# Mutating a nanobody against a Gemmata RelE/ParE family toxin

The target is a type II toxin-antitoxin system RelE/ParE family toxin from Gemmata: MSAVVSPAAQADTMAIALWYDQQPGRYGTAFNEAVRSAIRAISDAPRQFPPAEDAPTGREFREYFIERFQRRVIYQVRGEDVLVVAVIHSSRRPGAWHRNLPADPPSETT

The starting nanobody, numbered sequentially along its chain, is: DVQLQESGGGLVQAGGSLRLSCAASGSVSSLAYMGWWRQAPGKEREFVARIRKDGSTFLADSVKGRFTISIDSAENTLALQMNRLKPEDTAVYYCFAQLPRVYWGQGTQVTVSS

Here is the predicted structure of the unmutated complex.
């Protein structure tokens, strides 16, 4: 099972990594490696991580927490598929990631 | 390498309380959070609670207001205080820890009789 990263989550990751490269320490590469590691762990066993605390009802959202960078990697489980939908700082308001969610796919019986 | 050992399970009557503990051994420097899952007979393992290094907690709706998760810094152990226990809380409770991957304890049985 492999995870797909939404355009919004890709943009999140790129913006954060660029910001870190402009800060003391220049941790952009380390941040990108942490996100890759998170995606691999999510892909290996998508249902072993907790529900996203602020998830909307009706869709299965979970989160992987990157402690070093204080980022929540939020992903949706869709049967056998995984979609990473956001990478956000843990201090963001609950639900800050909702308005950039991709639409649910149509049902399998369209 | 991280090993997790639960303790404190047992048999208790409805309305009673139990306190579970989980000792972690090994390297904890990259640990993101610790927490508890439970598995009732014939059911999938379900999330109960987790706590991050900064002390922030999240509990499942089914246990909010009745369970409290904490870390005992004097003993470096994770605790789950379970109050007002109900028969539906009967399950094997697993401690877990997240680094890049999740580590699981062997589980401790909690049985709540009516």
């Amino acid at each position: 099972m492999s995870a797909v990263v939404s355009p919004a989550a890709q943009a999140d990751t790129m913006a954060i990594a660029l910001w870190y490269d402009q800060q003391p320490g220049r941790y952009g590469t380390a941040f990108n490696e942490a996100v890759r590691s998170a995606i691999r762990a999510i892909s290996d066993a998508p249902r072993q991580f907790p529900p996203a605390e602020d998830a909307p009802t009706g869709r299965e959202f979970r989160e992987y927490f990157i402690e070093r960078f204080q980022r929540r990697v939020i992903y949706q489980v869709r049967g056998e598929d995984v979609l990473v939908v956001a990478v956000i700082h843990s201090s963001r308001r609950p639900g800050a990631w909702h308005r950039n969610l991709p639409a649910d796919p149509p049902s399998e019986t369209t | 390498d991280v090993q997790l050992q639960e303790s404190g399970g047992g048999l208790v009557q409805a309305g009673g309380s139990l306190r579970l503990s989980c000792a972690a051994s090994g390297s904890v420097s990259s640990l993101a959070y610790m927490g508890w899952w439970r598995q009732a007979p014939g059911k999938e393992r379900e999330f109960v609670a987790r706590i991050r290094k900064d002390g922030s907690t999240f509990l499942a709706d089914s246990v909010k207001g009745r369970f409290t998760i904490s870390i005992d810094s004097a003993e470096n152990t994770l605790a789950l205080q379970m109050n007002r226990l109900k028969p539906e809380d009967t399950a094997v409770y697993y401690c877990f820890a997240q680094l890049p991957r999740v580590y699981w304890g062997q589980g401790t049985q909690v049985t709540v009789s009516s």

All structures and outcomes here are computed predictions, with no experimental check.

1. R52I changes a CDR2 arginine that forms a salt bridge with target E63, rests against F65 and lies near the like-charged R72. If R52I is engineered into this binder, the target is predicted to find it a far looser partner. The variant has no reliable pose, but removing a positive charge beside an acidic target residue is a plausible cause. The starting design remains the running best.

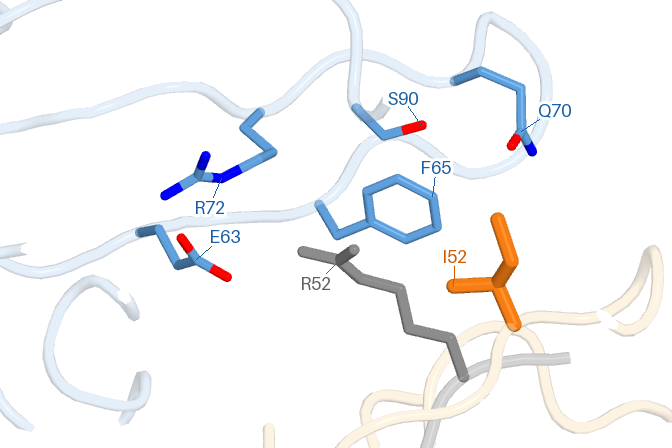
R52I near target E63, F65 and R72, with the old side chain gray, the new one orange and the target's residues blue. Dashes in these pictures mark polar contacts in a single prediction; the description keeps to bonds found in a majority of the models.

2. Y33F+R50M+F58P alters a CDR1 contact with target P50 and F65, a CDR2 salt bridge to target E53, and a CDR2 contact with target P51 and E53, respectively. Under these mutations, predicted affinity moves sharply downward, and they are dropped. No dependable pose emerges. The lost charge or a proline straining the backbone could be responsible, but the effects cannot be separated.

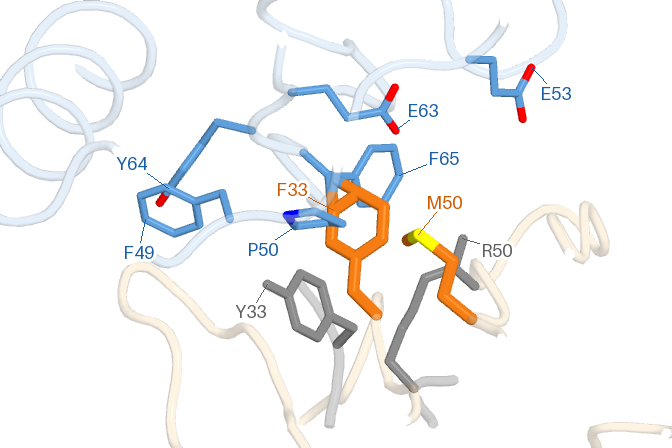
Y33F and R50M near target P50, E53 and F65.

3. F58Y+V102L changes the ring lying against target P51 and E53, and the CDR3 valine touching target Q48 and F49. Modelled affinity following these mutations, with the running best as reference, decreases greatly. Both look conservative, and without a trustworthy pose the contacts offer no explanation. Neither is kept.

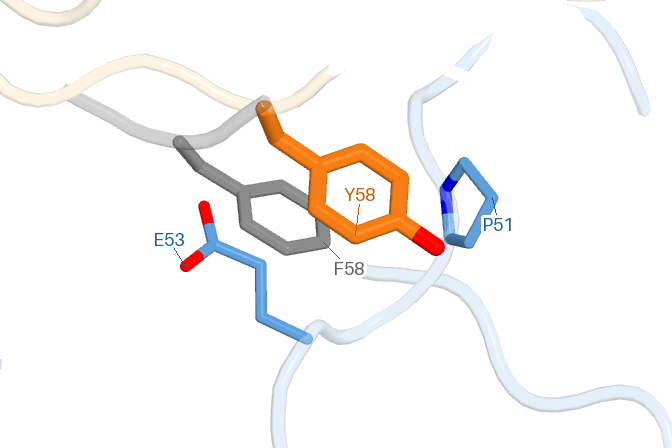
F58Y near target P51 and E53.

4. Q98M replaces a CDR3 glutamine that touches target F49 and Y64 and hydrogen-bonds to the backbone of F65. Put simply, Q98M is predicted to make this binder stick much less tightly, and it is dropped. Its placement is uncertain. Methionine is similar in length but lacks the amide, so the hydrogen bond probably matters.

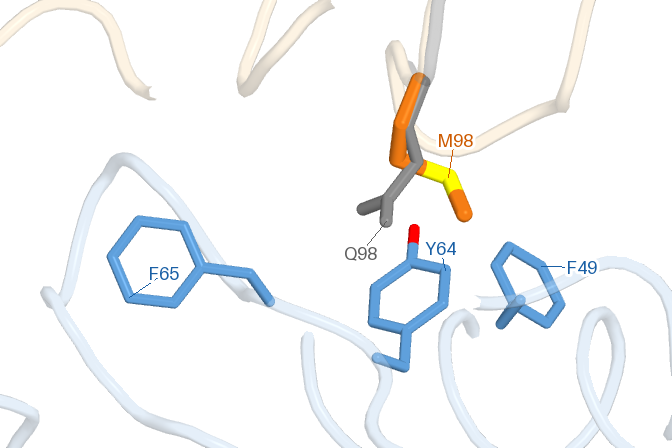
Q98M laid onto the earlier design's pose, near target F49, Y64 and F65.

5. A32D+K53M+L99Q changes binder A32 and K53, both against target E67, and binder L99, whose backbone hydrogen-bonds to target Y64. Carrying these mutations, the binder is predicted to be far weaker than the running best, which stands. No credible pose results. Adding an acid and removing a base beside E67 may create repulsion, though L99Q could also contribute.

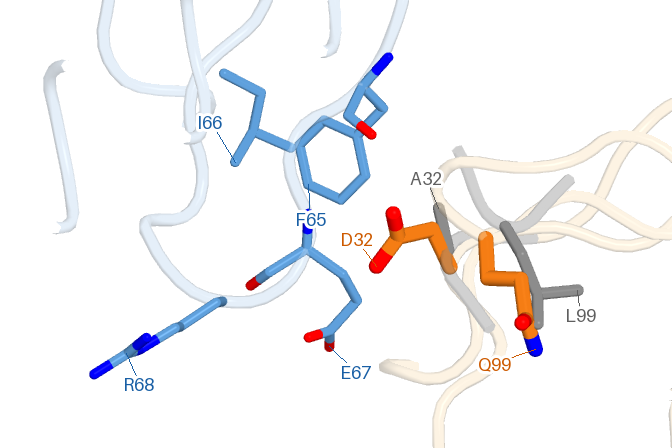
A32D and L99Q laid onto the earlier design's pose, near target F65, E67 and R68.

6. Y33M+V102I changes the tyrosine against target P50 and F65 and the valine against target Q48 and F49. The predicted interaction between the target and this variant benefits, making it the running best. Binder M33 keeps the tyrosine's partners, I102 touches only F49, and framework W104 now meets target Q48. Flexible methionine or larger isoleucine may fit this largely nonpolar patch better, but neither can be credited alone.

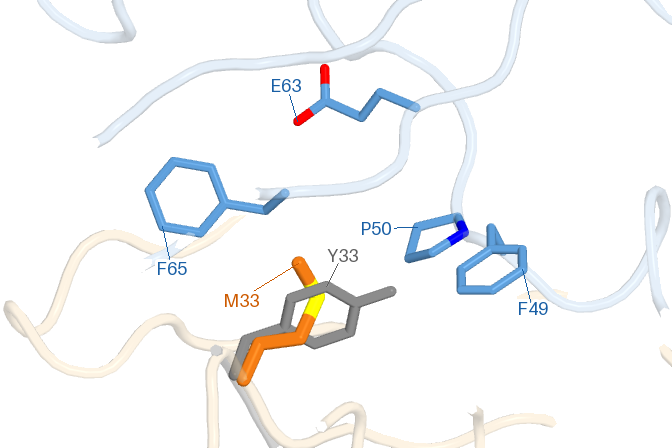
Y33M near target F49, P50 and F65.

7. I102G removes the side chain resting on target F49. If I102G is engineered into this binder, the target is expected to find it a far tighter partner, and this becomes the running best. The pose shifts, and the G102 backbone hydrogen-bonds to target Q48. Framework W37 leaves Q48 for target P50 and P51, hydrogen-bonding to the P51 backbone. Binder M33 loses target F65, and binder F47 loses target P50. Glycine probably allows a close backbone approach that a side chain obstructs.

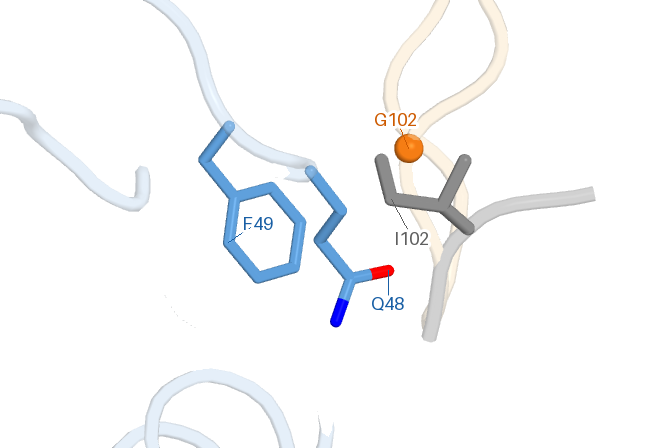
I102G near target Q48 and F49.

8. F58R+L99T+P100H changes binder F58, now against target E53 and P94, along with L99, which grazes target Y64, and P100, which grazes target A41, F49 and Y64. Under these mutations, computed affinity moves upward, and all are carried into the running best. Binder R58 keeps its neighbors and adds a salt bridge to E53, as does binder R52. T99 still only brushes Y64, while H100 meets the target helix at S37 and A41 and hydrogen-bonds to Y64. Charge pairing and histidine's polar ring are both plausible contributors.

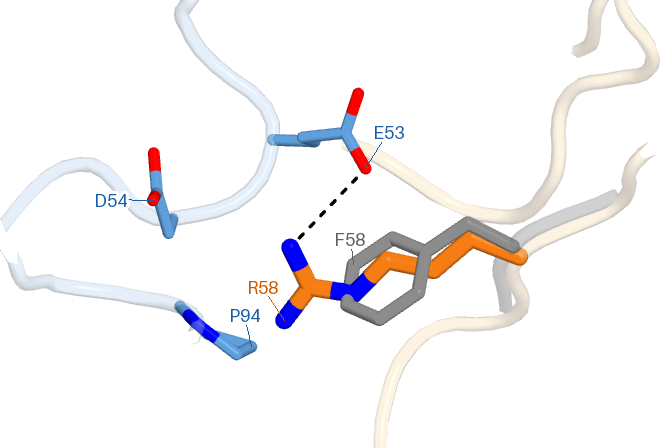
F58R near target E53, D54 and P94.

9. A32R+F96W+G102L enlarges the alanine against target E67, the CDR3 phenylalanine against target F49 and P50, and the glycine bonded to target Q48. Predicted affinity following these mutations decreases steeply relative to the running best, so they are discarded. The model cannot place the variant reliably. Crowding is a reasonable guess at any of these positions.

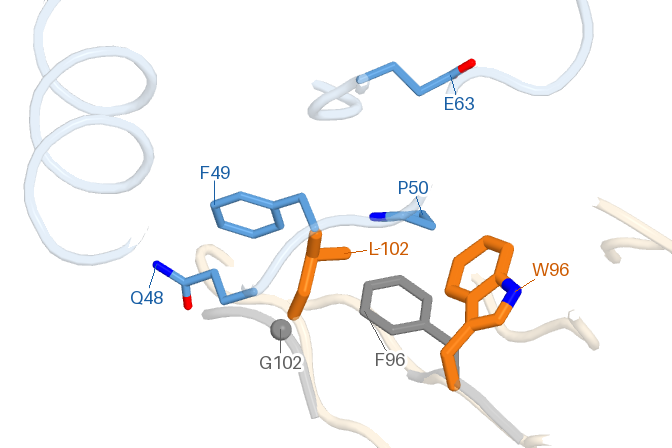
G102L and F96W laid onto the earlier design's pose, near target Q48, F49 and P50.

10. G102I restores isoleucine where the binder backbone hydrogen-bonds to target Q48. Put simply, G102I is predicted to make this binder stick far less tightly, and glycine stays. No convincing pose is found. The earlier pose accommodated isoleucine, but the shifted one probably leaves it no room.

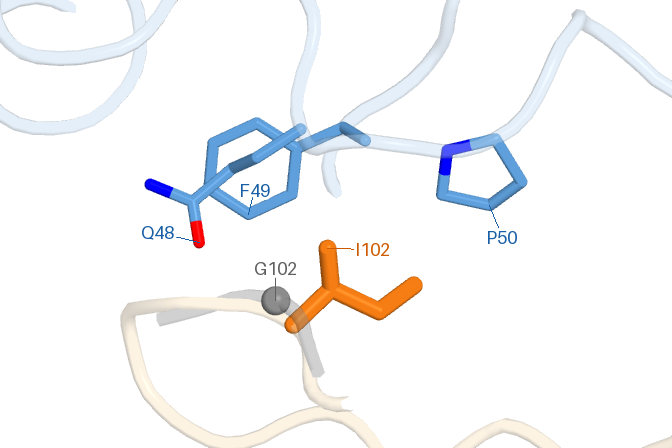
G102I near target Q48, F49 and P50.

11. Q98I+T99M+H100P rewrites part of CDR3. Binder Q98 touches target F49, Y64 and F65 and bonds to the F65 backbone, T99 skims Y64, and H100 touches target S37 and A41 and bonds to Y64. Carrying these mutations, the binder is expected to be much weaker than the running best, and they are dropped. The pose is uncertain, but the new side chains cannot supply those hydrogen bonds, a likely cost that echoes Q98M.

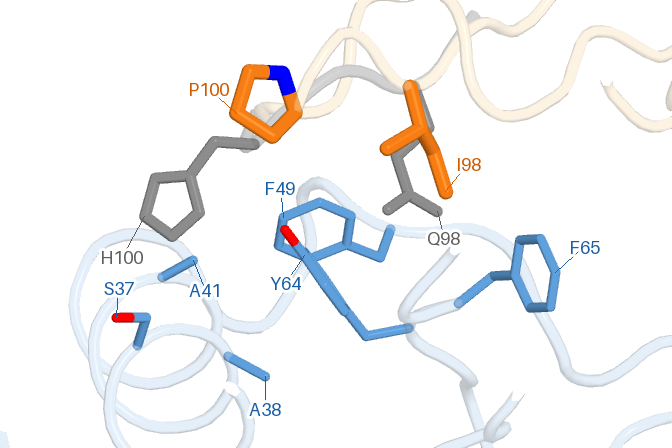
H100P and Q98I near target S37, A41, Y64 and F65.

12. G102D puts an acid in place of the glycine bonded to target Q48. The modelled interaction between the target and this variant suffers heavily, with no dependable pose, so glycine is retained. Aspartate and isoleucine differ in chemistry yet fare alike, suggesting that space or backbone flexibility is the constraint.

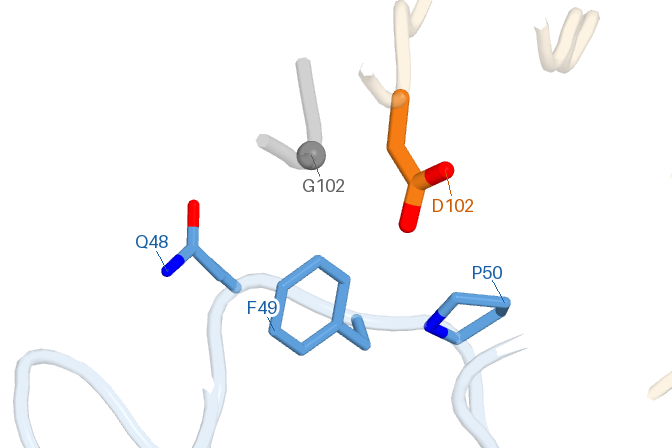
G102D near target Q48, F49 and P50.

13. R50K+R101Y+G102S changes the arginine paired with target E53, the CDR3 arginine brushing target Q48 and F49, and the glycine bonded to Q48. If these mutations are engineered into this binder, the target is predicted to find it a much looser partner, and the running best stands. Binder K50 pairs with target E53 and E63 but nears the positive R72. Y101 grazes F49, while S102 touches Q48 and F49 and bonds to the Q48 backbone. Binder R52 loses its hydrogen bond to target S90, and binder F96 loses F49. Repulsion or slight displacement by serine may outweigh the new contacts.

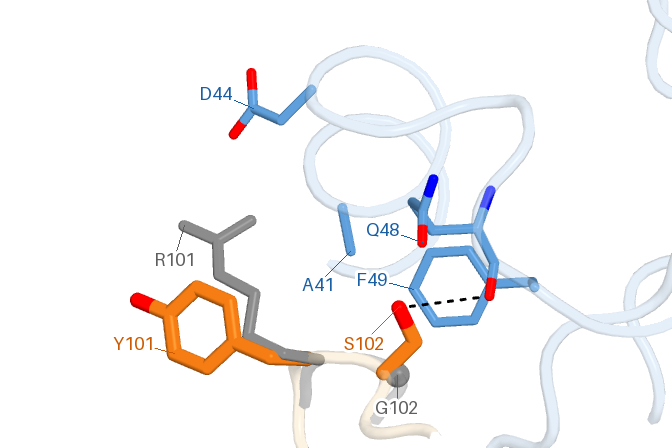
G102S and R101Y near target D44, Q48 and F49.

14. R58Y replaces the arginine that lies against target E53 and P94 and forms a salt bridge with E53. Under R58Y, predicted affinity hardly moves, and arginine is kept. Tyrosine touches both residues without the salt bridge, so that charge pair seems dispensable. This hints that the gain in design 8 owes more to its CDR3 mutations.

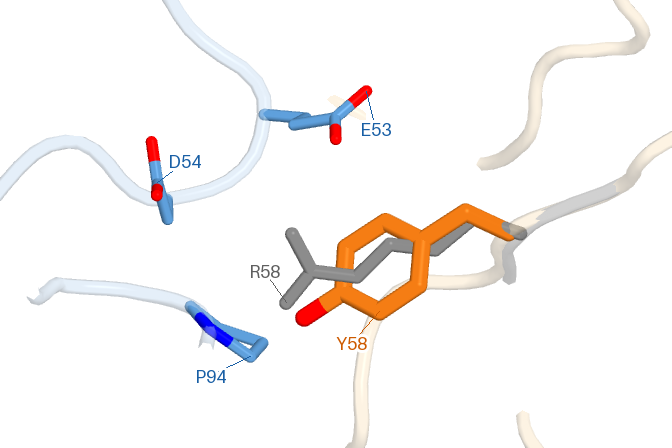
R58Y near target E53, D54 and P94.

15. R52K+K53E+D54R rearranges CDR2 charges. Binder R52 pairs with target E53, touches F65, bonds to S90 and lies near R72. Binder K53 touches target E67, and binder D54 skims target Q70. Computed affinity following these mutations is roughly maintained, and the running best is unchanged. K52 keeps only F65, the binder's new E53 sits near the like-charged target E67, and binder Q98 loses its packing against F65. However, binder R54 forms a salt bridge with E67, bonds to its backbone and touches Q70. Gains and losses probably cancel.

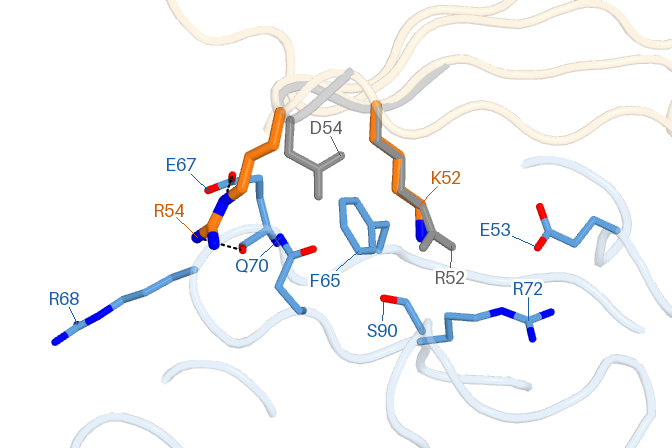
R52K and D54R near target E53, F65, E67 and Q70.

16. R101Y replaces the arginine that lightly touches target Q48 and F49. Put simply, R101Y is predicted to leave this binder sticking about as before, and it is not adopted. Tyrosine makes the same glancing contacts, so the position appears peripheral. The loss in design 13 therefore probably comes from R50K, G102S or both.

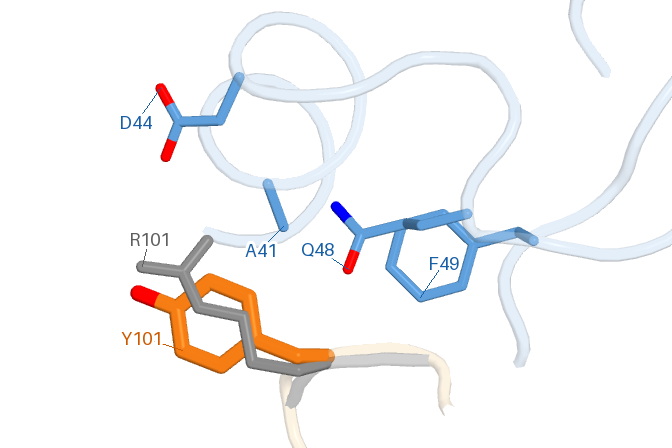
R101Y near target D44, Q48 and F49.

The overall best is design 8, which differs from the start by Y33M+F58R+L99T+P100H+V102G. Its interface is confidently modelled, and it is predicted to bind far better than the starting design.

Its sequence is: DVQLQESGGGLVQAGGSLRLSCAASGSVSSLAMMGWWRQAPGKEREFVARIRKDGSTRLADSVKGRFTISIDSAENTLALQMNRLKPEDTAVYYCFAQTHRGYWGQGTQVTVSS

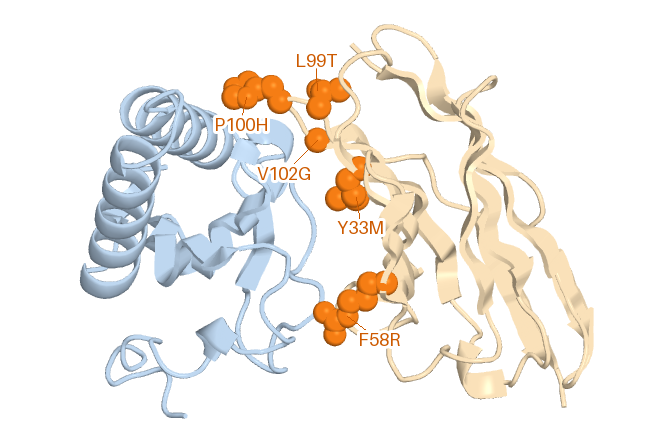
The final complex, with the target pale blue, the binder pale orange and the side chains that differ from the start as orange spheres.

The predictions favor a binder that lies close against target Q48 through P51. Glycine at binder 102 appears to permit this, with aromatic W37, F96 and W104 covering that loop. They also favor hydrogen-bonding side chains in CDR3: glutamine at 98 for the target F65 backbone and, less certainly, histidine at 100 for target Y64. In CDR2, they favor positive residues at 50 and 52 facing the acidic patch around target E53, while positions 58 and 101 accept either arginine or tyrosine.

The changes to avoid, on these predictions, are a side chain at binder 102 in the shifted pose and a nonpolar replacement at 52 or 98. More tentatively, avoid negative charge near target E67 without a compensating positive residue.